A lysine near the end of a helix stands out on this target, a thioesterase: it offers a binder a positive charge, a long side chain to pack against and an accessible backbone. Other basic residues surround it, and a second helix adds a largely hydrophobic face.

Target sequence: MYPFIRLATNIVKSSLDYKKGNTLGIHDTSEIKLIANINDMDNFLEMNNGRILTLFDLGRNDFAIRTGLGKSLIKRRWGFVVAGSTIQYRKRVRLFDKISIKTHLKAVDDRWFYMEQTMWANGKPCSHALLRTGVTDLKSGKVIDTKTVLDTLGYHDVKLPPDAWVQAWADADKLRPFPRLDAI

The starting design is a 70-residue minibinder that meets this site mainly through its second helix.

Starting sequence: SEIKITFEVKVEGNPNVIDYVKDTHRRFQRKAREGNMELALLYLLMLIAALLLFADDPKVEVIVTFTVTN

In silico complex, binder last:
């Protein structure tokens, strides 16, 4: 089951931080802390791979809220979407582990914000992800160019070009075919 | 006794913020009537988050009424 209450309490905490002036710039790293519970586990009492991606959602919510993006999404009727992801699983997360999720903006091109996220258990790195995210106009479904989004947030002339591995992944995904209705 | 939480929403300012608050409040009321307390709590917490985010922006007034019925 999706952790709706955990999501909601995380959103309230991030919003309170924002109100109090505990905000983030777009080059800052968000950190949220969680304890792995039984609902995060698979049959071997190790954190489910899909749950890791689900918990990364909470990290991006903290980043979005505390940078001011969350406020703009509501004011402008914009959405925040994930267009793709890549993840490495290197260390298992176990029941009751103390988890830290770190989130920061890794790269920006004309369309996408590339978000880098890490999951740490008891001070040791467990998983690493890069997410291709974008802002959409909820009325049209159109992806809003990153300059417009950043300018709206008050961040002008942001330059954060992809490094080699990020660019290689972005280029590979451009070549990746998507199934058509007549595919089997 | 029961505790009844009633939201009165008075909204002025940005129409998209107004629509967001009204829609979230409507979802809260629906889930509370259905007895889905997890989703009702979710939408209540989302309303609180919106108040925190827009505390210094165009006026959004949320009135929370606690009624204790014996």

All structures here are computed, and each verdict on binding comes from a modelled interface rather than a measurement. Every design is a variant of the parent, the best binder up to that point, and edits always refer to the binder.

What does N16Y+I48V do? Asn16, in the first helix, hydrogen-bonds to the backbone of target Lys75 and packs against that lysine and target Arg77. Ile48, in the second helix, grazes target Val12.

Prediction: Affinity is expected to stay about the same, and the parent is kept. Tyr16 gives up the hydrogen bond but adds contact with target Arg76, Val48 rests on target Val12, and binder Asp57 loses its salt bridge to target Lys75. Gains and losses may cancel.

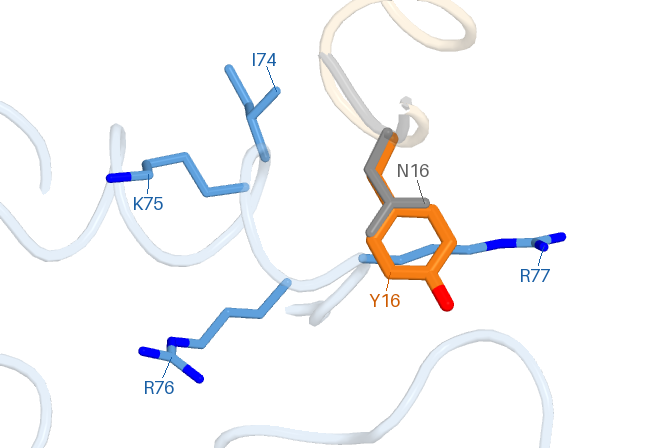
N16Y, with the old side chain gray, the new one orange, and target Ile74, Lys75, Arg76 and Arg77 blue. Dashes in these pictures mark polar contacts in a single prediction; only those that persist from model to model count as bonds in the text.

How does F7A+L45A fare? Phe7, in the first strand, has no lasting target contact, while Leu45, in the second helix, lies against target Ala8 and Val12.

Prediction: The pair is expected to enhance affinity, and this design becomes the parent. Ala45 retains target Ala8, binder Ile48 takes over from Ala49 against target Val12, and binder Val17 reaches target Ile74. A smaller residue at 45 may let the helices settle together, though neither edit is tested alone.

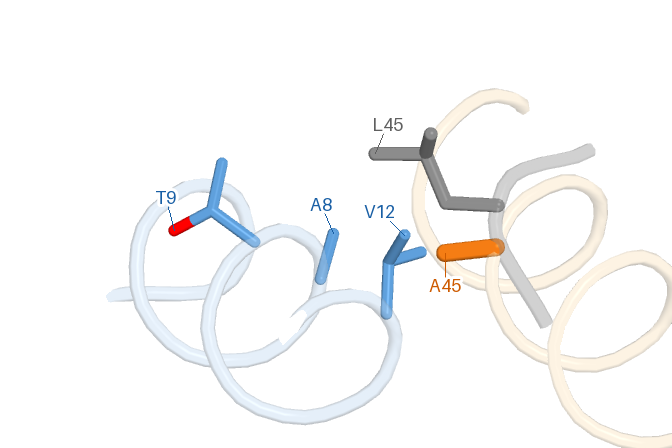
L45A beside target Ala8, Thr9 and Val12.

What follows from F54R+D57V? Phe54 ends the second helix against target Lys71, Ile74 and Lys75. Asp57, in the following loop, forms salt bridges with those lysines.

Prediction: Reduced affinity is expected, so the parent stays. Arg54 only brushes target Lys71, and Val57 finds no stable partner. New hydrogen bonds from binder Asn14 and Asn16 apparently cannot offset the lost packing and the less favorable charge beside a basic patch.

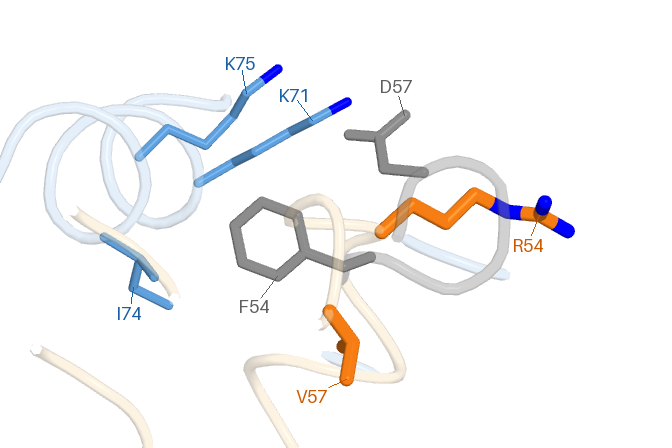
F54R+D57V with target Lys71, Ile74 and Lys75.

How does I48F+F54Q compare? Ile48 touches target Val12, and the Phe54 ring covers target Lys71, Ile74 and Lys75.

Prediction: These edits are expected to reduce affinity and are dropped. Phe48 spans target Val12 and Leu16, while Gln54 trades the ring's packing for a hydrogen bond to the backbone of target Lys71. Position 54 probably needs a nonpolar side chain, although Phe48 may share the blame.

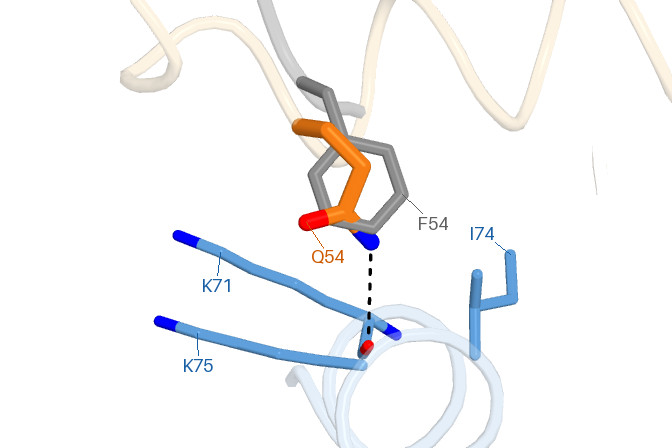
F54Q beside target Lys71, Ile74 and Lys75.

What happens with E12R+L41A? Glu12, in the first strand, stays clear of the interface. Leu41, in the second helix, leans on target Ile5.

Prediction: Enhanced affinity is expected, and both edits carry forward. Arg12 stays unengaged, Ala41 skims target Ile5 and Ala8, and binder Asp56 gains packing and a salt bridge with target Lys19. That pairing may help, but the edited residues' own contacts do not explain the gain.

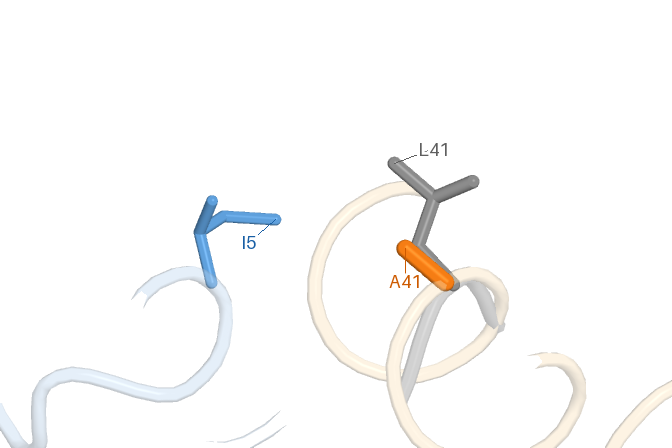
L41A next to target Ile5.

What is the effect of N14D+Y20F? Loop residue Asn14 lightly touches target Lys75, and Tyr20, in the first helix, sits on target Ile74.

Prediction: Expected affinity is similar, and the parent remains. Asp14 packs against target Lys75 and Phe20 keeps target Ile74, suggesting that this contact needs no hydroxyl. Binder Asp19 and Asp56 lose salt bridges to target Arg77 and Lys19, respectively.

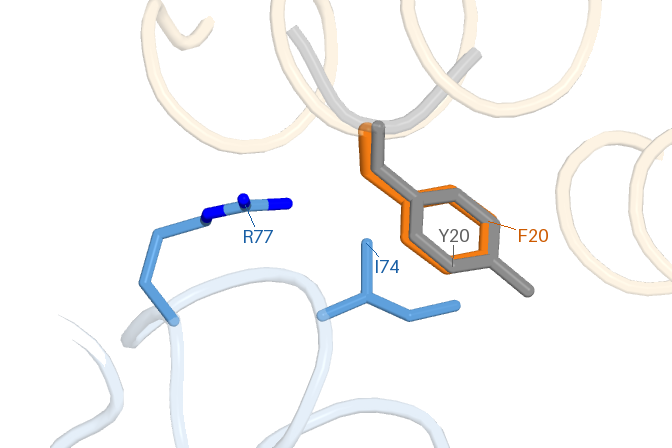
Y20F with target Ile74 and Arg77.

What comes of L39D+L53Q, at opposite ends of the second helix? Leu39 contacts target Phe4, and Leu53 lies against target Ser15, Tyr18 and Lys71.

Prediction: The combination is expected to reduce affinity and is set aside. Asp39 lets go of target Phe4, as binder Glu38 does of target Ile5. Gln53 stays packed and hydrogen-bonds to target Ser15 and the Lys71 backbone. Lost hydrophobic contact or the cost of burying an amide could be responsible.

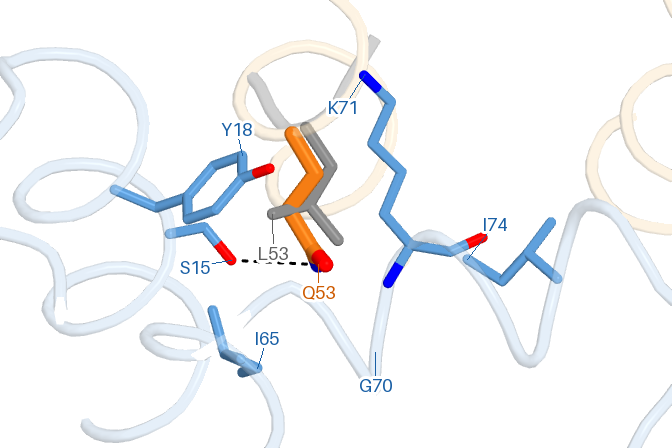
L53Q among target Ser15, Tyr18, Ile65 and Lys71.

Where does A41L+L51A lead? Ala41 barely reaches target Ile5 and Ala8, and Leu51, in the same helix, has no regular target partner.

Prediction: Together the edits are expected to enhance affinity, giving a new parent. Leu41 again packs against target Ile5, while binder Asp56 releases target Lys19. The restored hydrophobic contact may help, but an earlier design improves while losing it, so Ala51 could matter indirectly.

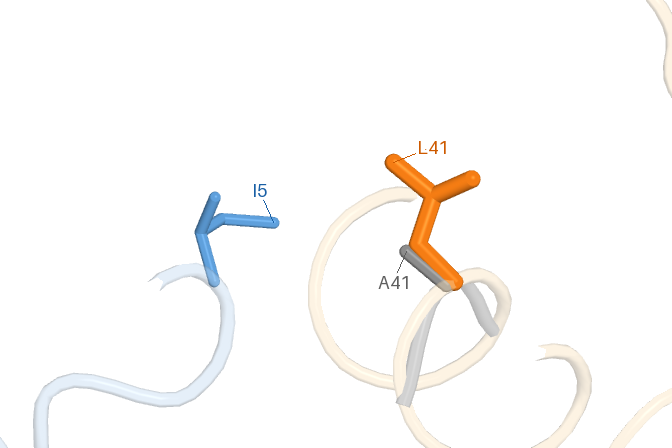
A41L next to target Ile5.

How does N16Q+L42V turn out? Asn16 hydrogen-bonds to the target's Lys75 backbone and lies against Lys75 and Arg77. Leu42, in the second helix, covers target Phe4, Leu7 and Ala8.

Prediction: Affinity is expected to hold roughly level, leaving the parent in place. Gln16 keeps only target Arg77, and Val42 loses target Ala8. Binder Leu41 and Asp57 each drop a contact too, but new packing by binder Tyr20, Glu38 and Ala45 may compensate.

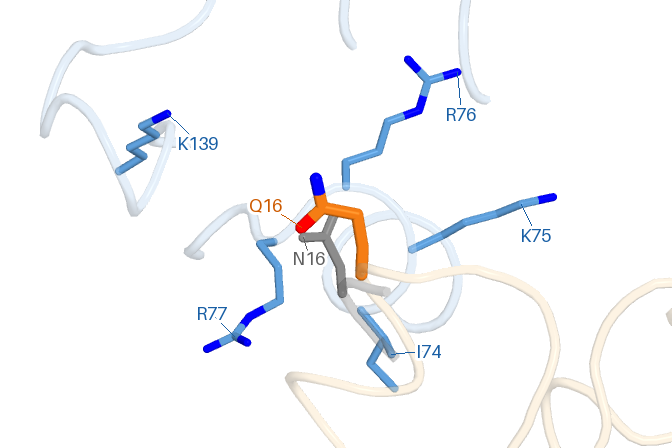
N16Q near target Lys75, Arg76, Arg77 and Lys139.

What about E2G+R12E? Neither Glu2, in the opening loop, nor Arg12, in the first strand, steadily touches the target.

Prediction: No real shift in affinity is expected, and the parent is retained. The new residues also stay out of the interface, which casts doubt on any special role for Arg12.

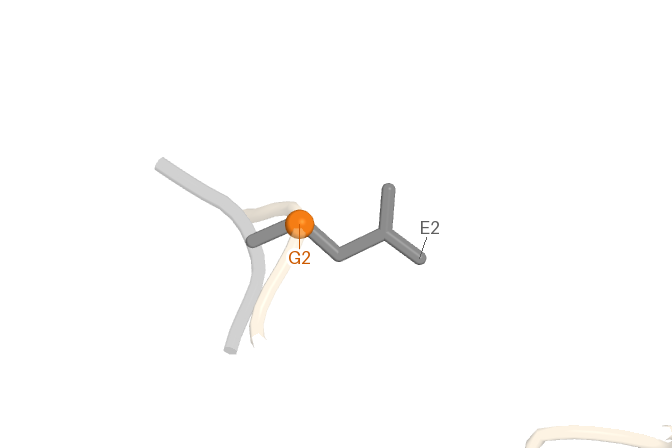
E2G, with no target residue near enough to draw.

How does the binder respond to L39P+A49S? Leu39 rests on target Phe4, and Ala49, further along the second helix, grazes target Ile11 and Ser15.

Prediction: This design is expected to bind about as well as the parent, which stays. Pro39 still meets target Phe4, and Ser49 hydrogen-bonds to target Ser15. Proline is probably tolerated because it sits near the start of the helix and, unlike aspartate, preserves a nonpolar contact.

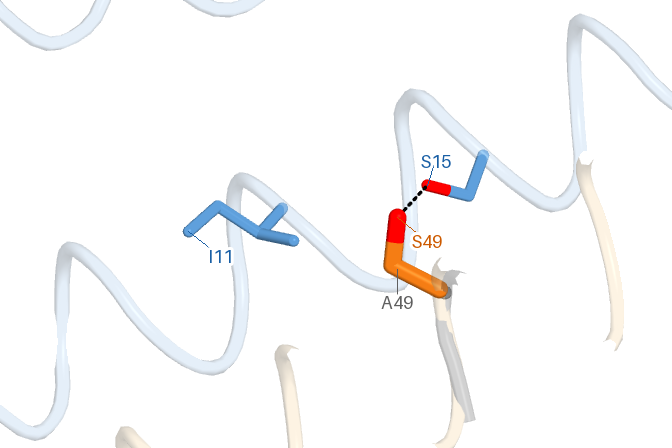
A49S with target Ile11 and Ser15.

What results from N16Q+I48L? Asn16 has its hydrogen bond to the target's Lys75 backbone, and Ile48 sits against target Val12.

Prediction: Expected affinity is essentially unchanged, so neither edit is kept. Gln16 packs against target Lys75 and Arg77 without the hydrogen bond, and Leu48 has no lasting target partner. Neither lost interaction appears essential.

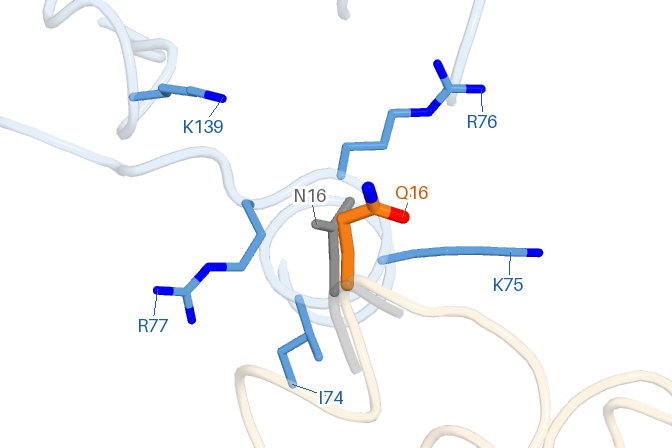
N16Q beside target Ile74, Lys75, Arg76 and Arg77.

Where does N16D+F66I stand? Asn16 presents a neutral amide to target Lys75 and Arg77, while Phe66, in the second strand, lies outside the interface.

Prediction: The edits are expected to leave affinity much as it is, and the parent continues. Asp16 loses target Lys75, keeps Arg77 and forms a salt bridge with target Lys139. One polar interaction seems to substitute for another.

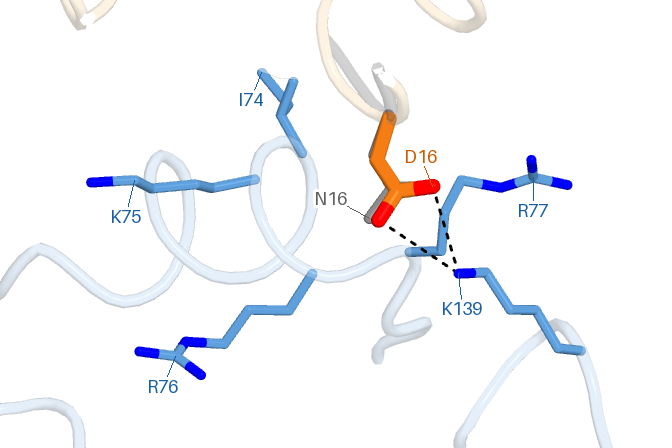
N16D with target Lys75, Arg77 and Lys139.

What does D19E+D57Q bring? Asp19, in the first helix, just reaches target Arg77. Asp57 pairs with target Lys71 and Lys75.

Prediction: This pair is expected to reduce affinity sharply and is discarded. Glu19 gains a salt bridge to target Arg77, and binder Asp56 gains one to target Lys71, but Gln57 holds neither lysine. Losing the charge at 57 is the likely cause, and salt bridges elsewhere apparently cannot replace it.

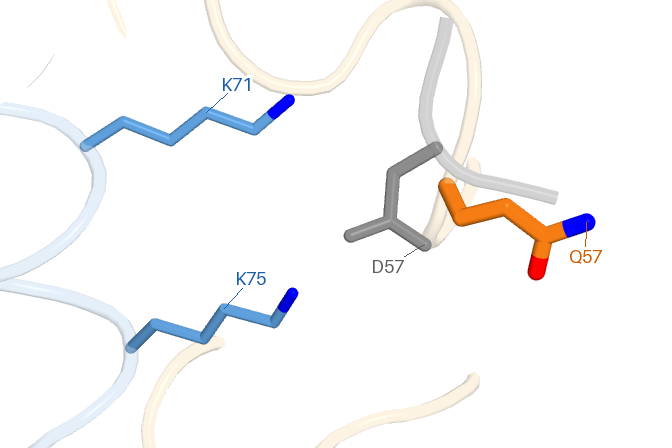
D57Q beside target Lys71 and Lys75.

How does Y20F+F54M perform? Tyr20 and Phe54 both touch target Ile74, and Phe54 also lies along target Lys71 and Lys75.

Prediction: Comparable affinity is expected, and the parent holds. Phe20 and Met54 keep all of those contacts, while the salt bridge to target Lys71 passes from binder Asp57 to Asp56. A flexible nonpolar chain seems able to stand in for the ring at 54.

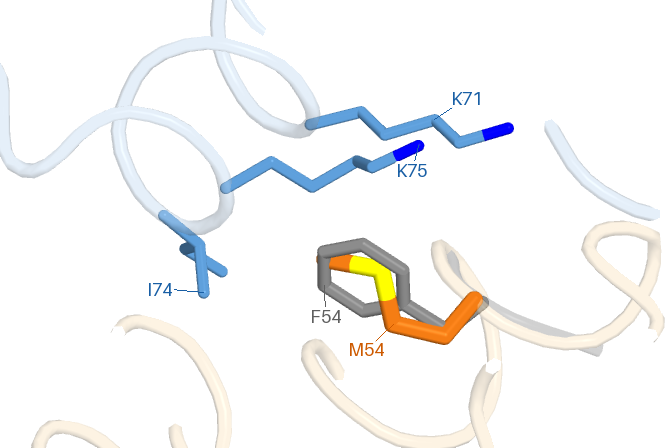
F54M with target Lys71, Ile74 and Lys75.

And what of M46L+F54M? Met46, midway along the second helix, brushes target Ile11, and Phe54 covers target Lys71, Ile74 and Lys75.

Prediction: Little difference in affinity is expected, so the parent is unchanged. Leu46 packs more fully against target Ile11, and Met54 again preserves the ring's contacts. This supports the idea that position 54 needs hydrophobic bulk more than aromaticity.

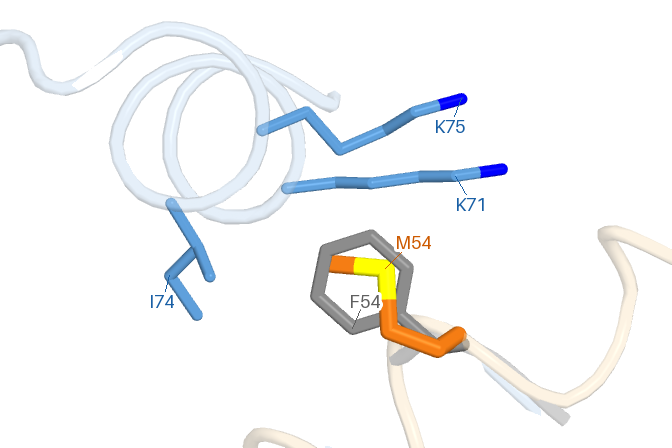
F54M next to target Lys71, Ile74 and Lys75.

What happens with E38M+A45I? Glu38, early in the second helix, leans on target Ile5, and Ala45 faces target Ala8.

Prediction: The edits are expected to reduce affinity and are not carried forward. Met38 shifts to target Met1 and Phe4, and Ile45 touches target Ala8, Ile11 and Val12. However, binder Leu41 and Ile48 lose target Ile5 and Val12. The branched residue at 45 may wedge the helices apart, though Met38 could contribute.

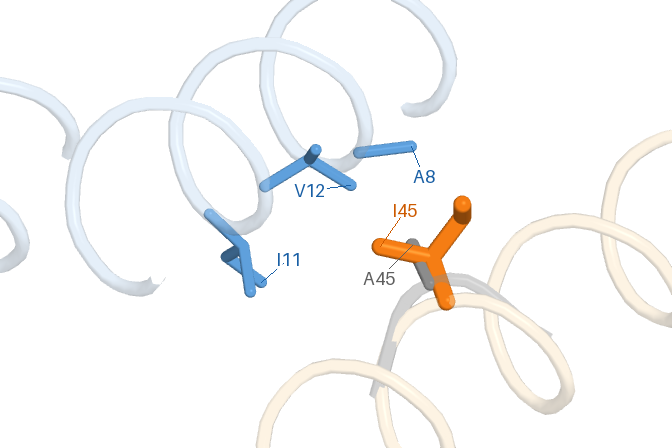
A45I among target Ala8, Ile11 and Val12.

How does A45M+D57W fare? Ala45 rests against target Ala8, and Asp57 bridges target Lys71 and Lys75.

Prediction: Greatly reduced affinity is expected, and the parent stays. Met45 reaches target Ala8 and Val12, while Trp57 lies against target Lys75 with no charge to pair with it. Binder Leu41, Ile48 and Ala55 all lose their target packing. Crowding at 45 probably compounds the loss of the salt bridges.

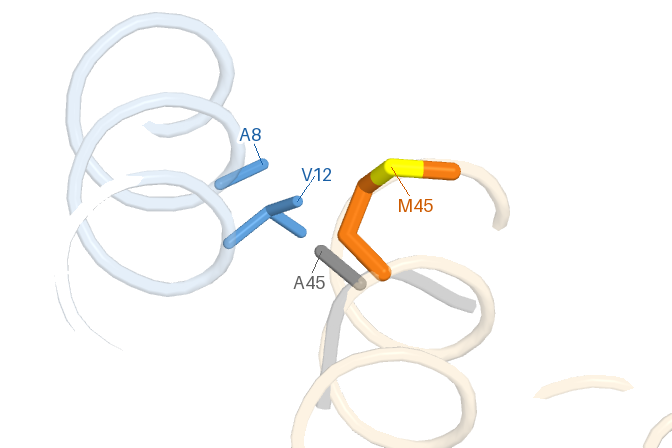
A45M beside target Ala8 and Val12.

The best design overall is the parent produced by A41L+L51A. It differs from the start by F7A+E12R+L45A+L51A, has a confidently modelled interface and is expected to bind far more strongly.

Final sequence: SEIKITAEVKVRGNPNVIDYVKDTHRRFQRKAREGNMELALLYLAMLIAAALLFADDPKVEVIVTFTVTN

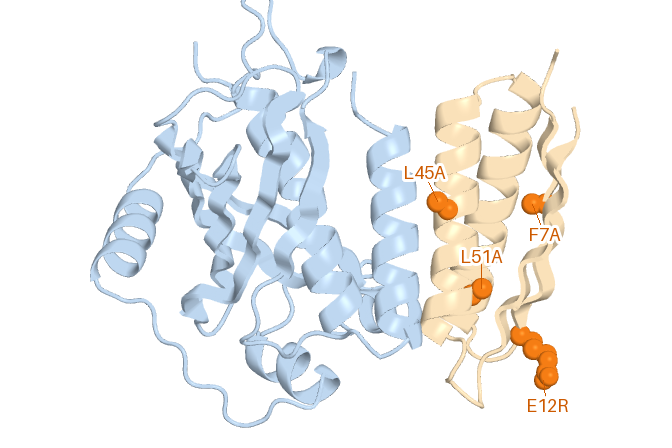
The final complex, with the target pale blue, the binder pale orange and the side chains that differ from the start as orange spheres.

The predictions favor a binder that lays a hydrophobic helix along the target's nonpolar face and places an acid beside its lysines. Binder Asp57, paired with target Lys71 and Lys75, is the clearest preference: every design that replaces it has lower predicted affinity, although each carries a second edit. Position 54 favors a large nonpolar residue, phenylalanine or methionine, against target Ile74 and the lysine side chains.

Along the helix, the favored design uses leucines at 39, 41 and 42 to cover target Phe4, Ile5, Leu7 and Ala8, and leucines at 52 and 53 to cover target Ser15, Leu16, Tyr18 and Lys19. Between them, a small alanine is preferred at 45. Binder position 16 accepts varied side chains, and position 20 takes tyrosine or phenylalanine. The predictions argue against an uncharged residue at 57, polar residues at 54, bulk at 45, and polar replacements at 39 and 53 together, even where these add new contacts.